# Side-chain choices in a minibinder against a phosphoesterase

The target is a phosphoesterase from the Terrabacteria group, or possibly one domain of it.

Target sequence: MATIGVLSDTHLPKKGPQLPGIVLDKLQGVDLILHAGDLTTVSVLQSLTQIAPVQAVAGNVDPPELAAQLGWTRIVNVAGNRIGLTHGHLGHGKSTPERAWNTFAGQRTDIIIFGHSHISHEEWRDGVLLLNPGSPTDKRRQPNFSFCLLHISQQIEIEWVFFV

Starting binder sequence: MTLERAEKLIENPRFRELWERFYKRPFVIEIVDSNSEEDRAFLVFQIELFLQNLLDKGKITEDEFFEFLQ

Structure prediction before any mutation:
Amino acid sequence: MATIGVLSDTHLPKKGPQLPGIVLDKLQGVDLILHAGDLTTVSVLQSLTQIAPVQAVAGNVDPPELAAQLGWTRIVNVAGNRIGLTHGHLGHGKSTPERAWNTFAGQRTDIIIFGHSHISHEEWRDGVLLLNPGSPTDKRRQPNFSFCLLHISQQIEIEWVFFV
Amino acid sequence: MTLERAEKLIENPRFRELWERFYKRPFVIEIVDSNSEEDRAFLVFQIELFLQNLLDKGKITEDEFFEFLQ
């Protein structure tokens, strides 16, 4: 019933003048876009809001003024699902997925979306989808740039987009 | 824009019509499940970004833009 674009760690303008065309093309027609932080300019949000409404949180390298506007965590309700959004640089844990997981301890979530590591991550833990879309602009040591679409109906389906 | 203005604006029929025409889908702002000041500040920010998009695309006039913000 709902299609959600999921991005993180765009790091613009350092990693390019604009979002890649494949990102913008694949996001056409989504109901909502989630960004898990490290944008690092408002122009990224402006570009995304031309496509769909955006929910975003700040990451560790976002400017302080932008971070104040975004906040560090958020829970969003989409098609009966509670989605926790965090960057994954704060909180308790030795790894980014653990920090993201622990950020929402004691709160009901169906999906937790995080970033920070630039590593695509898909894990079902205790009935919760723990998801990092990777980075569409800064793949680090990963073989591909990445982001994903969530298709939410009676079940949650992930459409990964990997590209070079 | 103030939070009070933003909350009134999401109830405004003209604003909802602009949203629905722009995104080509029913008006839905996903309500965060929190009364935190952070989430409310983001609502204001989100609406301001949308209004700026409308202005930049020539979908509203400067007079309409400032009228929405006040």

All structures and substitution effects described here come from computation, and none has been measured in the laboratory.

## The aromatic residues of helices 2 and 3

The first mutant carries Phe42→Asp and Phe45→Asn in the binder's third helix, and predicted affinity decreases sharply. In the starting design, Phe42 rests against target Gln55, Leu70 and Arg74, while Phe45 covers target Leu45, Leu66, Gln69 and Leu70. The mutant cannot be placed reliably on the target, probably because small polar groups are poor partners for a leucine-rich surface.

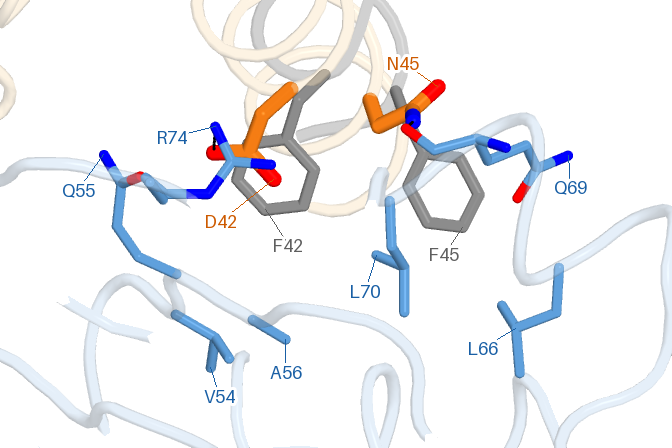
Phe42→Asp and Phe45→Asn, with old side chains in gray, new ones in orange, and target residues including Gln55, Leu70 and Arg74 in blue. In every panel, a dashed line is a polar contact in that particular model; the description keeps to bonds found in a majority of the models.

At the same positions, Phe42→Val with Phe45→His also gives a large predicted loss. Again no dependable bound arrangement emerges. Valine is hydrophobic but short, and histidine is aromatic but polar, so the pair likely cannot replace two broad nonpolar rings.

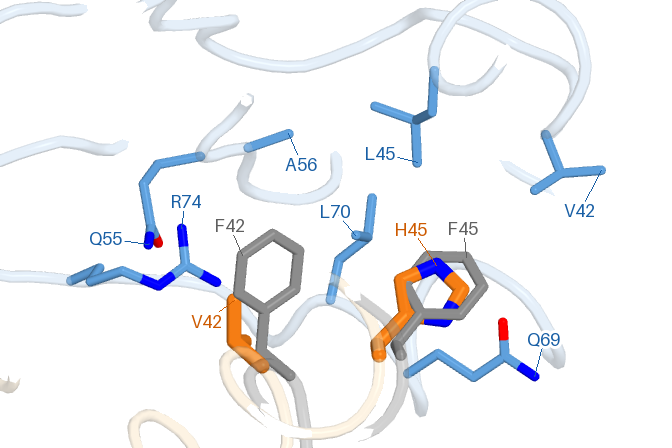
Phe42→Val and Phe45→His beside target Leu45, Gln55, Leu70 and Arg74.

In helix 2, the mutant with Trp19→Tyr and Tyr23→Phe is predicted to bind worse than the start. The smaller ring at 19 only grazes target Pro53, on which tryptophan rests. Phe23 still lies against target Ile51, Ala52 and Pro53, but lacks the hydroxyl that hydrogen-bonds to the backbone of target Thr49. Either change could account for the loss.

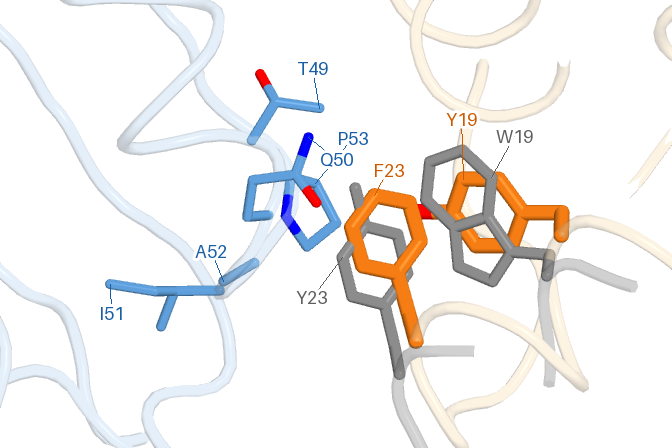
Trp19→Tyr and Tyr23→Phe along the target stretch from Thr49 to Pro53.

## Helix 3 and the loop before it

Glu30→Asp with Phe45→Met leaves predicted affinity about the same, so the start remains the running best. The shorter loop residue gives up its contact with target Val76. Met45 lies against target Val42, Leu45 and Gln69, which suggests that a flexible hydrophobic chain can stand in for the ring.

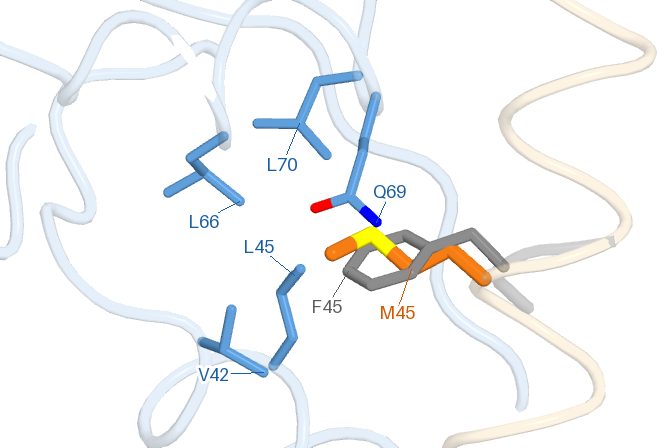
Phe45→Met among target Val42, Leu45, Leu66, Gln69 and Leu70.

Asp39→Glu with Ala41→Leu likewise makes no clear difference to predicted affinity and is not kept. The salt bridge from Asp39 to target Arg74 disappears, and Leu41 only brushes target Ala68 and Gln69. A new hydrogen bond from binder Glu30 to target Asn77 may compensate.

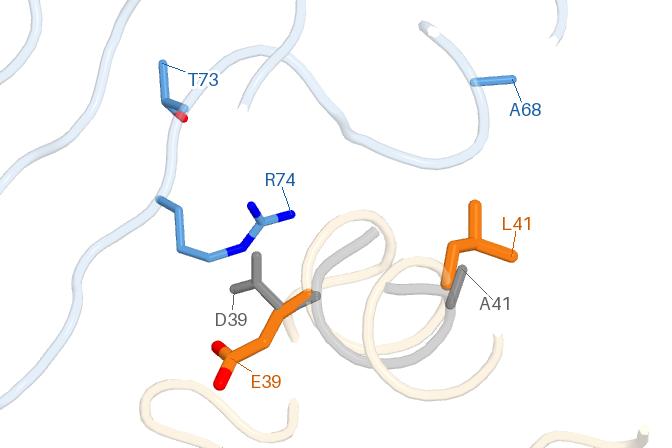
Asp39→Glu and Ala41→Leu near target Ala68, Thr73 and Arg74.

With Phe42→Tyr and Lys57→Thr, predicted affinity increases, and this mutant becomes the running best. Tyr42 keeps the ring's contacts with target Gln55, Leu70 and Arg74, and adds both packing and a backbone hydrogen bond at target Val54. Thr57 loses the lysine's contact with target Gln50. The added hydroxyl at 42 is thus the likelier source of the gain, although the two substitutions are not tested apart.

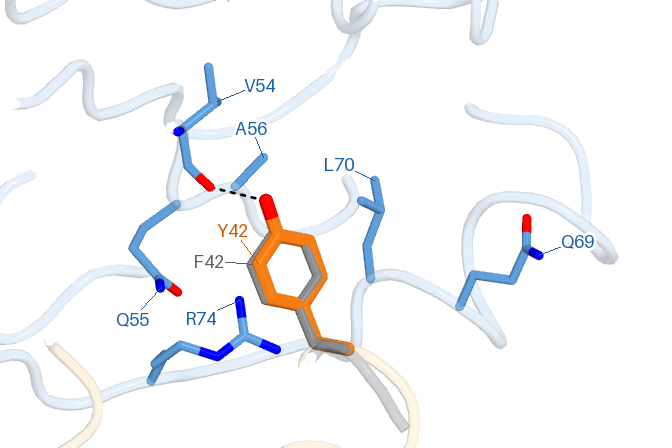
Phe42→Tyr beside target Val54, Gln55, Leu70 and Arg74.

Adding Glu30→Ser and Gln46→Phe causes a large predicted loss. Serine gives up the glutamate's packing against target Leu32 and Val76. Phe46 touches target Val54 and Leu70 but cannot make the glutamine's hydrogen bond to the Val54 backbone. Binder Phe45 also loses target Leu66, perhaps because the bulky new neighbor shifts the helix.

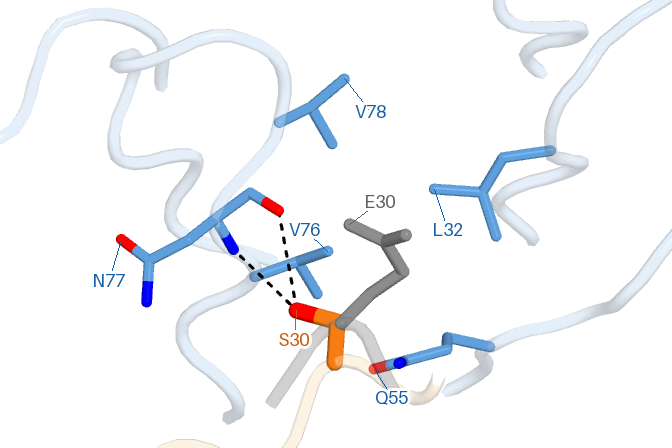
Glu30→Ser near target Leu32, Gln55, Val76 and Asn77.

Arg25→Leu with Tyr42→Trp is predicted to bind worse than the running best. Leucine still touches target Asp31, but loses the salt bridge to it and the hydrogen bonds to the backbone of target Gly29 and Val30. Trp42 keeps the tyrosine's packing partners but hydrogen-bonds to target Gln55 instead of Val54, and binder Gln46 loses its own bond to Val54. Lost polar contacts at either site may be responsible.

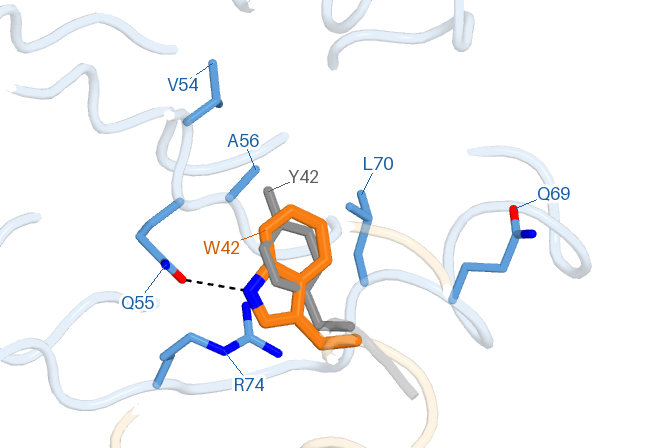
Tyr42→Trp with target Val54, Gln55, Leu70 and Arg74.

Arg25→Lys with Ile31→Tyr gives a predicted gain, and both substitutions join the running best. Lysine preserves the salt bridge to target Asp31 and the backbone bond to target Gly29. Whereas Ile31 hardly reaches the target, Tyr31 lies against target Asp31, Leu32 and Val78, and its backbone hydrogen-bonds to target Gln55. This new patch plausibly outweighs the packing that binder Glu30 loses at target Leu32 and Val76, though the lysine may contribute too.

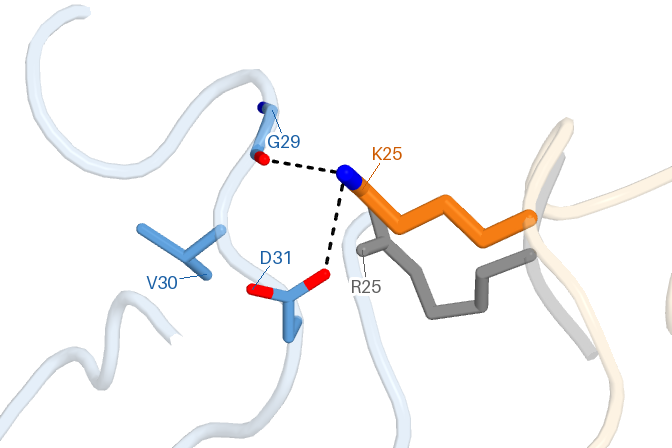
Arg25→Lys next to target Gly29, Val30 and Asp31.

On this new background, Glu30→Ser with Gln46→Phe again decreases predicted affinity, though less steeply. Glu30 now rests only on target Asn77, so it may have less to lose. Phe46 meets target Thr49, Pro53 and Val54, but as before the hydrogen bond to Val54 goes and binder Phe45 parts from target Leu66.

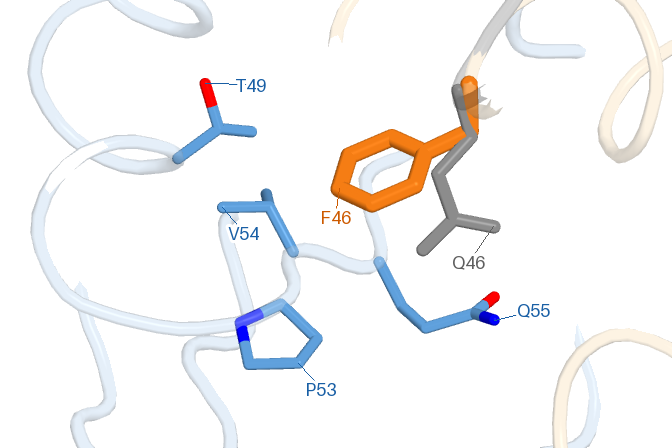
Gln46→Phe beside target Thr49, Pro53, Val54 and Gln55.

## The center and ends of the helix 3 face

With Asp39→Tyr and Phe45→Gln, predicted affinity falls sharply. Tyr39 finds no lasting contact to replace the salt bridge with target Arg74. Gln45 only skims target Gln69 and Leu70, whereas the phenylalanine also spans target Val42, Leu45 and Leu66. Since the earlier Glu39 mutant loses the salt bridge at no clear cost, uncovering this hydrophobic patch is probably the larger problem.

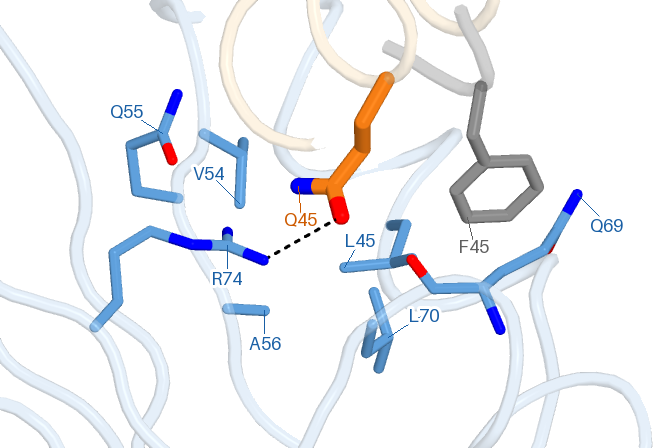
Phe45→Gln with target residues including Leu45, Gln69 and Leu70.

Ser34→Glu with Ala41→Gly brings a predicted loss. Direct contacts explain little, since position 34 has no stable partner and position 41 is only at the fringe of the interface. Glycine tends to destabilize helices, which might explain why binder Phe45 loses contact with target Leu66.

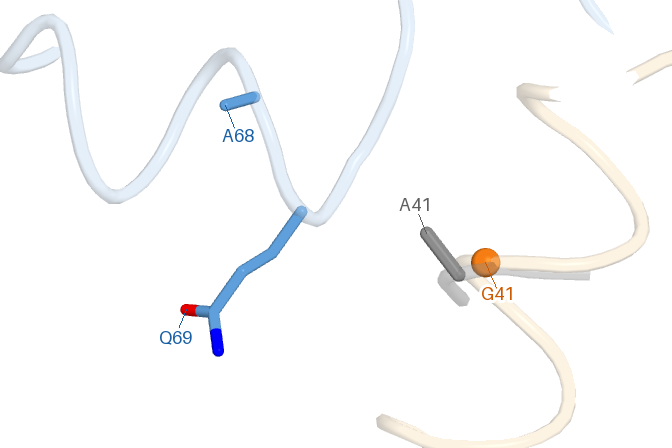
Ala41→Gly opposite target Ala68 and Gln69.

The mutant with Ala41→Glu and Leu49→Asp is predicted to bind far worse. Position 41 remains marginal. Asp49 exchanges packing against target Leu45 for packing and a hydrogen bond with target Thr49, and binder Phe45 again loses target Leu66. Stripping water from a carboxylate beside a hydrophobic patch likely costs more than the new bond returns.

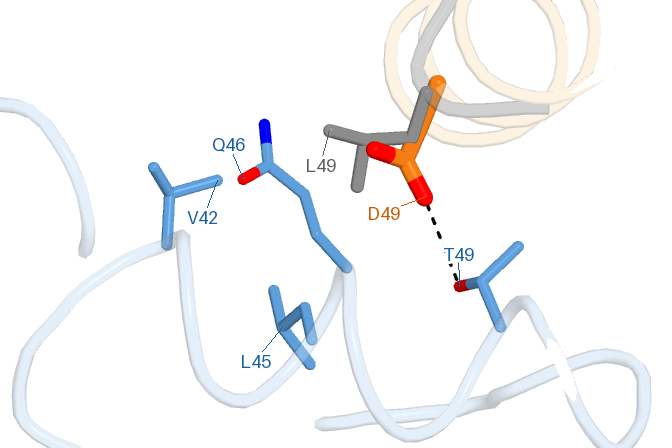
Leu49→Asp near target Val42, Leu45, Gln46 and Thr49.

Lys25→Arg and Tyr42→Phe restore two starting residues, and predicted affinity decreases. Arginine makes nearly the same contacts as lysine, while phenylalanine loses both the packing and the hydrogen bond at target Val54. This supports a role for the tyrosine hydroxyl, although position 25 could share in the effect.

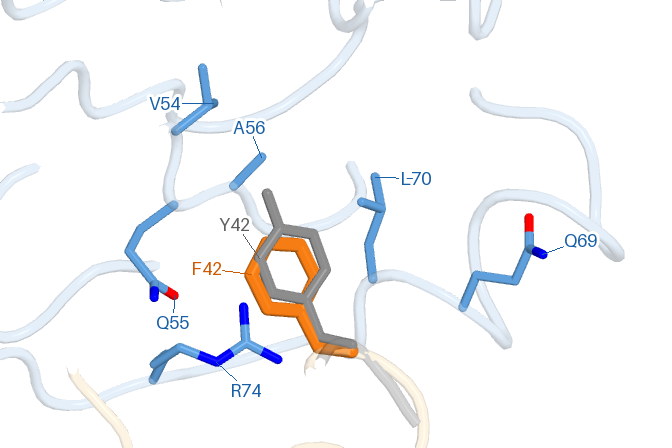
Tyr42→Phe alongside target Val54, Gln55, Leu70 and Arg74.

Glu38→Met with Asn53→Tyr produces a large predicted loss. Met38 still touches target Gly71 but no longer hydrogen-bonds to the backbone of target Trp72. Tyr53 leans on target Thr49 and Gln50 without the asparagine's bond to the backbone of target Gln46. Binder Lys25 and Phe45 also lose contacts, hinting that the disturbance spreads across the interface.

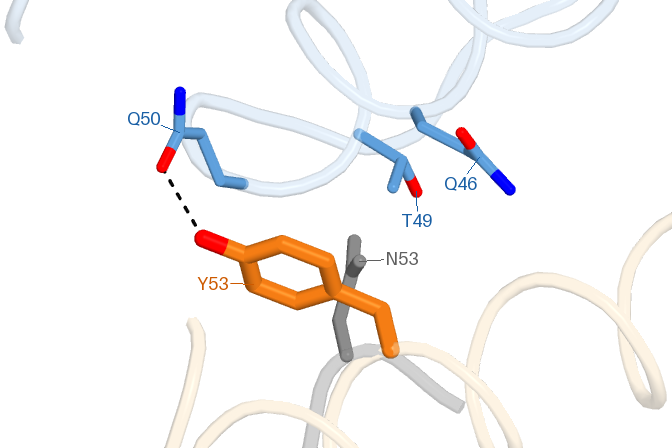
Asn53→Tyr facing target Gln46, Thr49 and Gln50.

The mutant carrying Phe45→Ala and Gln46→Ile is predicted to bind much worse than the running best. Alanine gives up the ring's broad coverage and merely grazes target Gln69. Ile46 sits loosely by target Val54 and Gln55, with no polar group to bond to the Val54 backbone. Losing hydrophobic packing and a hydrogen bond side by side probably explains the size of the drop.

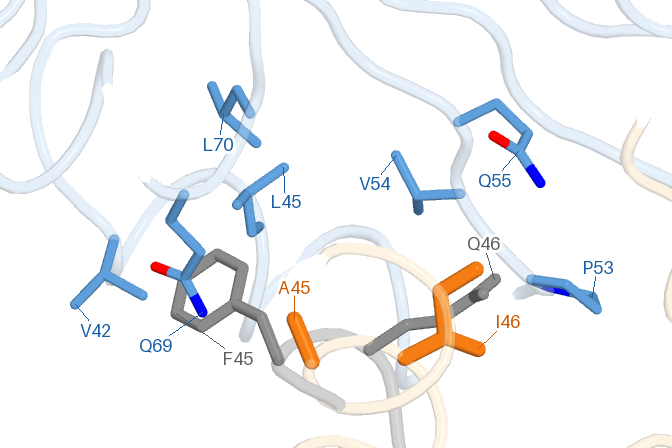
Phe45→Ala and Gln46→Ile near target Leu45, Val54, Gln55, Gln69 and Leu70.

With Lys25→Arg and Asn53→Arg, predicted affinity decreases greatly. Arg25 keeps the salt bridge to target Asp31, while Arg53 touches target Gln50 but loses the bond to target Gln46. Both mutants that enlarge position 53 fare badly, suggesting that a compact polar side chain fits this target helix better.

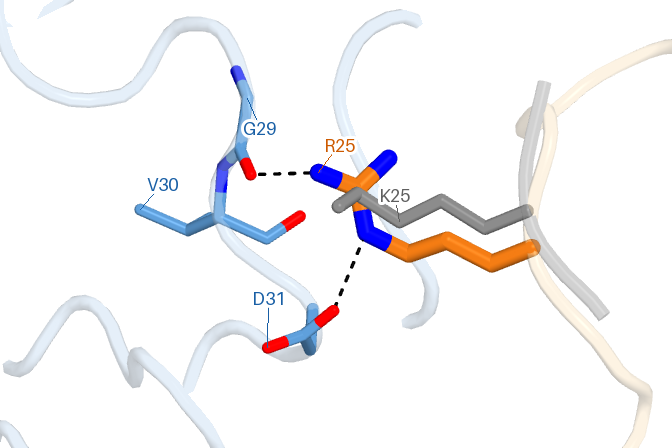
Lys25→Arg next to target Gly29, Val30 and Asp31.

Glu38→Gln with Asp39→Trp gives a predicted loss. Gln38 hydrogen-bonds to target Thr73 in place of the glutamate's contacts with target Gly71 and Trp72. Trp39 forfeits the salt bridge to target Arg74 without finding a stable partner, and binder Gln46 loses its bond to target Val54. The pair removes two negative charges near a target arginine, which may contribute to the loss.

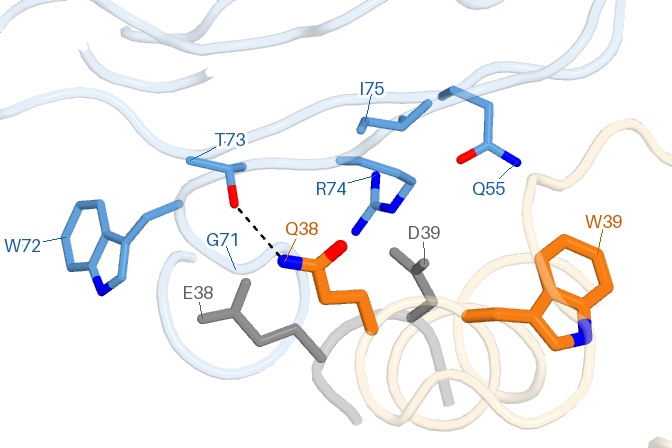
Glu38→Gln and Asp39→Trp beside target Gly71, Trp72, Thr73 and Arg74.

## The interface as a whole

The best design overall carries Arg25→Lys, Ile31→Tyr, Phe42→Tyr and Lys57→Thr. It is predicted to bind far better than the start, and its interface is modelled with confidence.

Final binder sequence: MTLERAEKLIENPRFRELWERFYKKPFVIEYVDSNSEEDRAYLVFQIELFLQNLLDTGKITEDEFFEFLQ

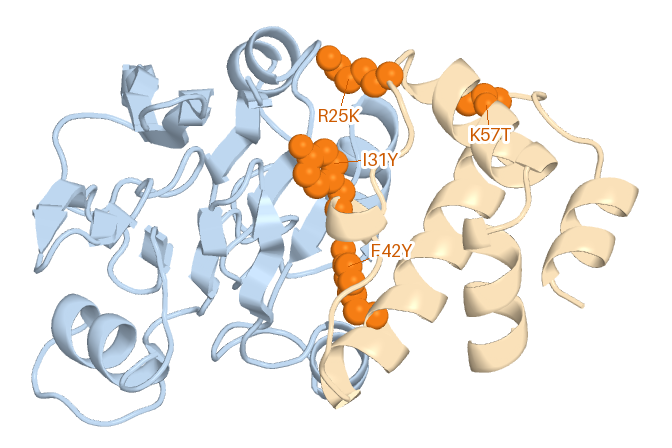
The whole final complex, with the target in pale blue, the binder in pale orange, and the side chains that differ from the start as orange spheres.

The predictions favor a binder whose third helix covers the target's leucine-rich patch. Binder position 45 needs a large hydrophobic side chain, phenylalanine or perhaps methionine, supported by leucine at 49. Tyrosine at 42 and glutamine at 46 add hydrogen bonds to the backbone of target Val54.

Around this center, the favored design keeps binder Trp19 and Tyr23 against target Pro53, a positive charge at 25 facing target Asp31, tyrosine at 31 over target Leu32 and Val78, acidic residues at 38 and 39, and a compact asparagine at 53. The predictions argue against small or polar replacements for the rings at 42 and 45, nonpolar residues at 46, aspartate at 49, bulky residues at 53 and glycine at 41. Because every mutant changes two positions, each of these preferences remains an inference.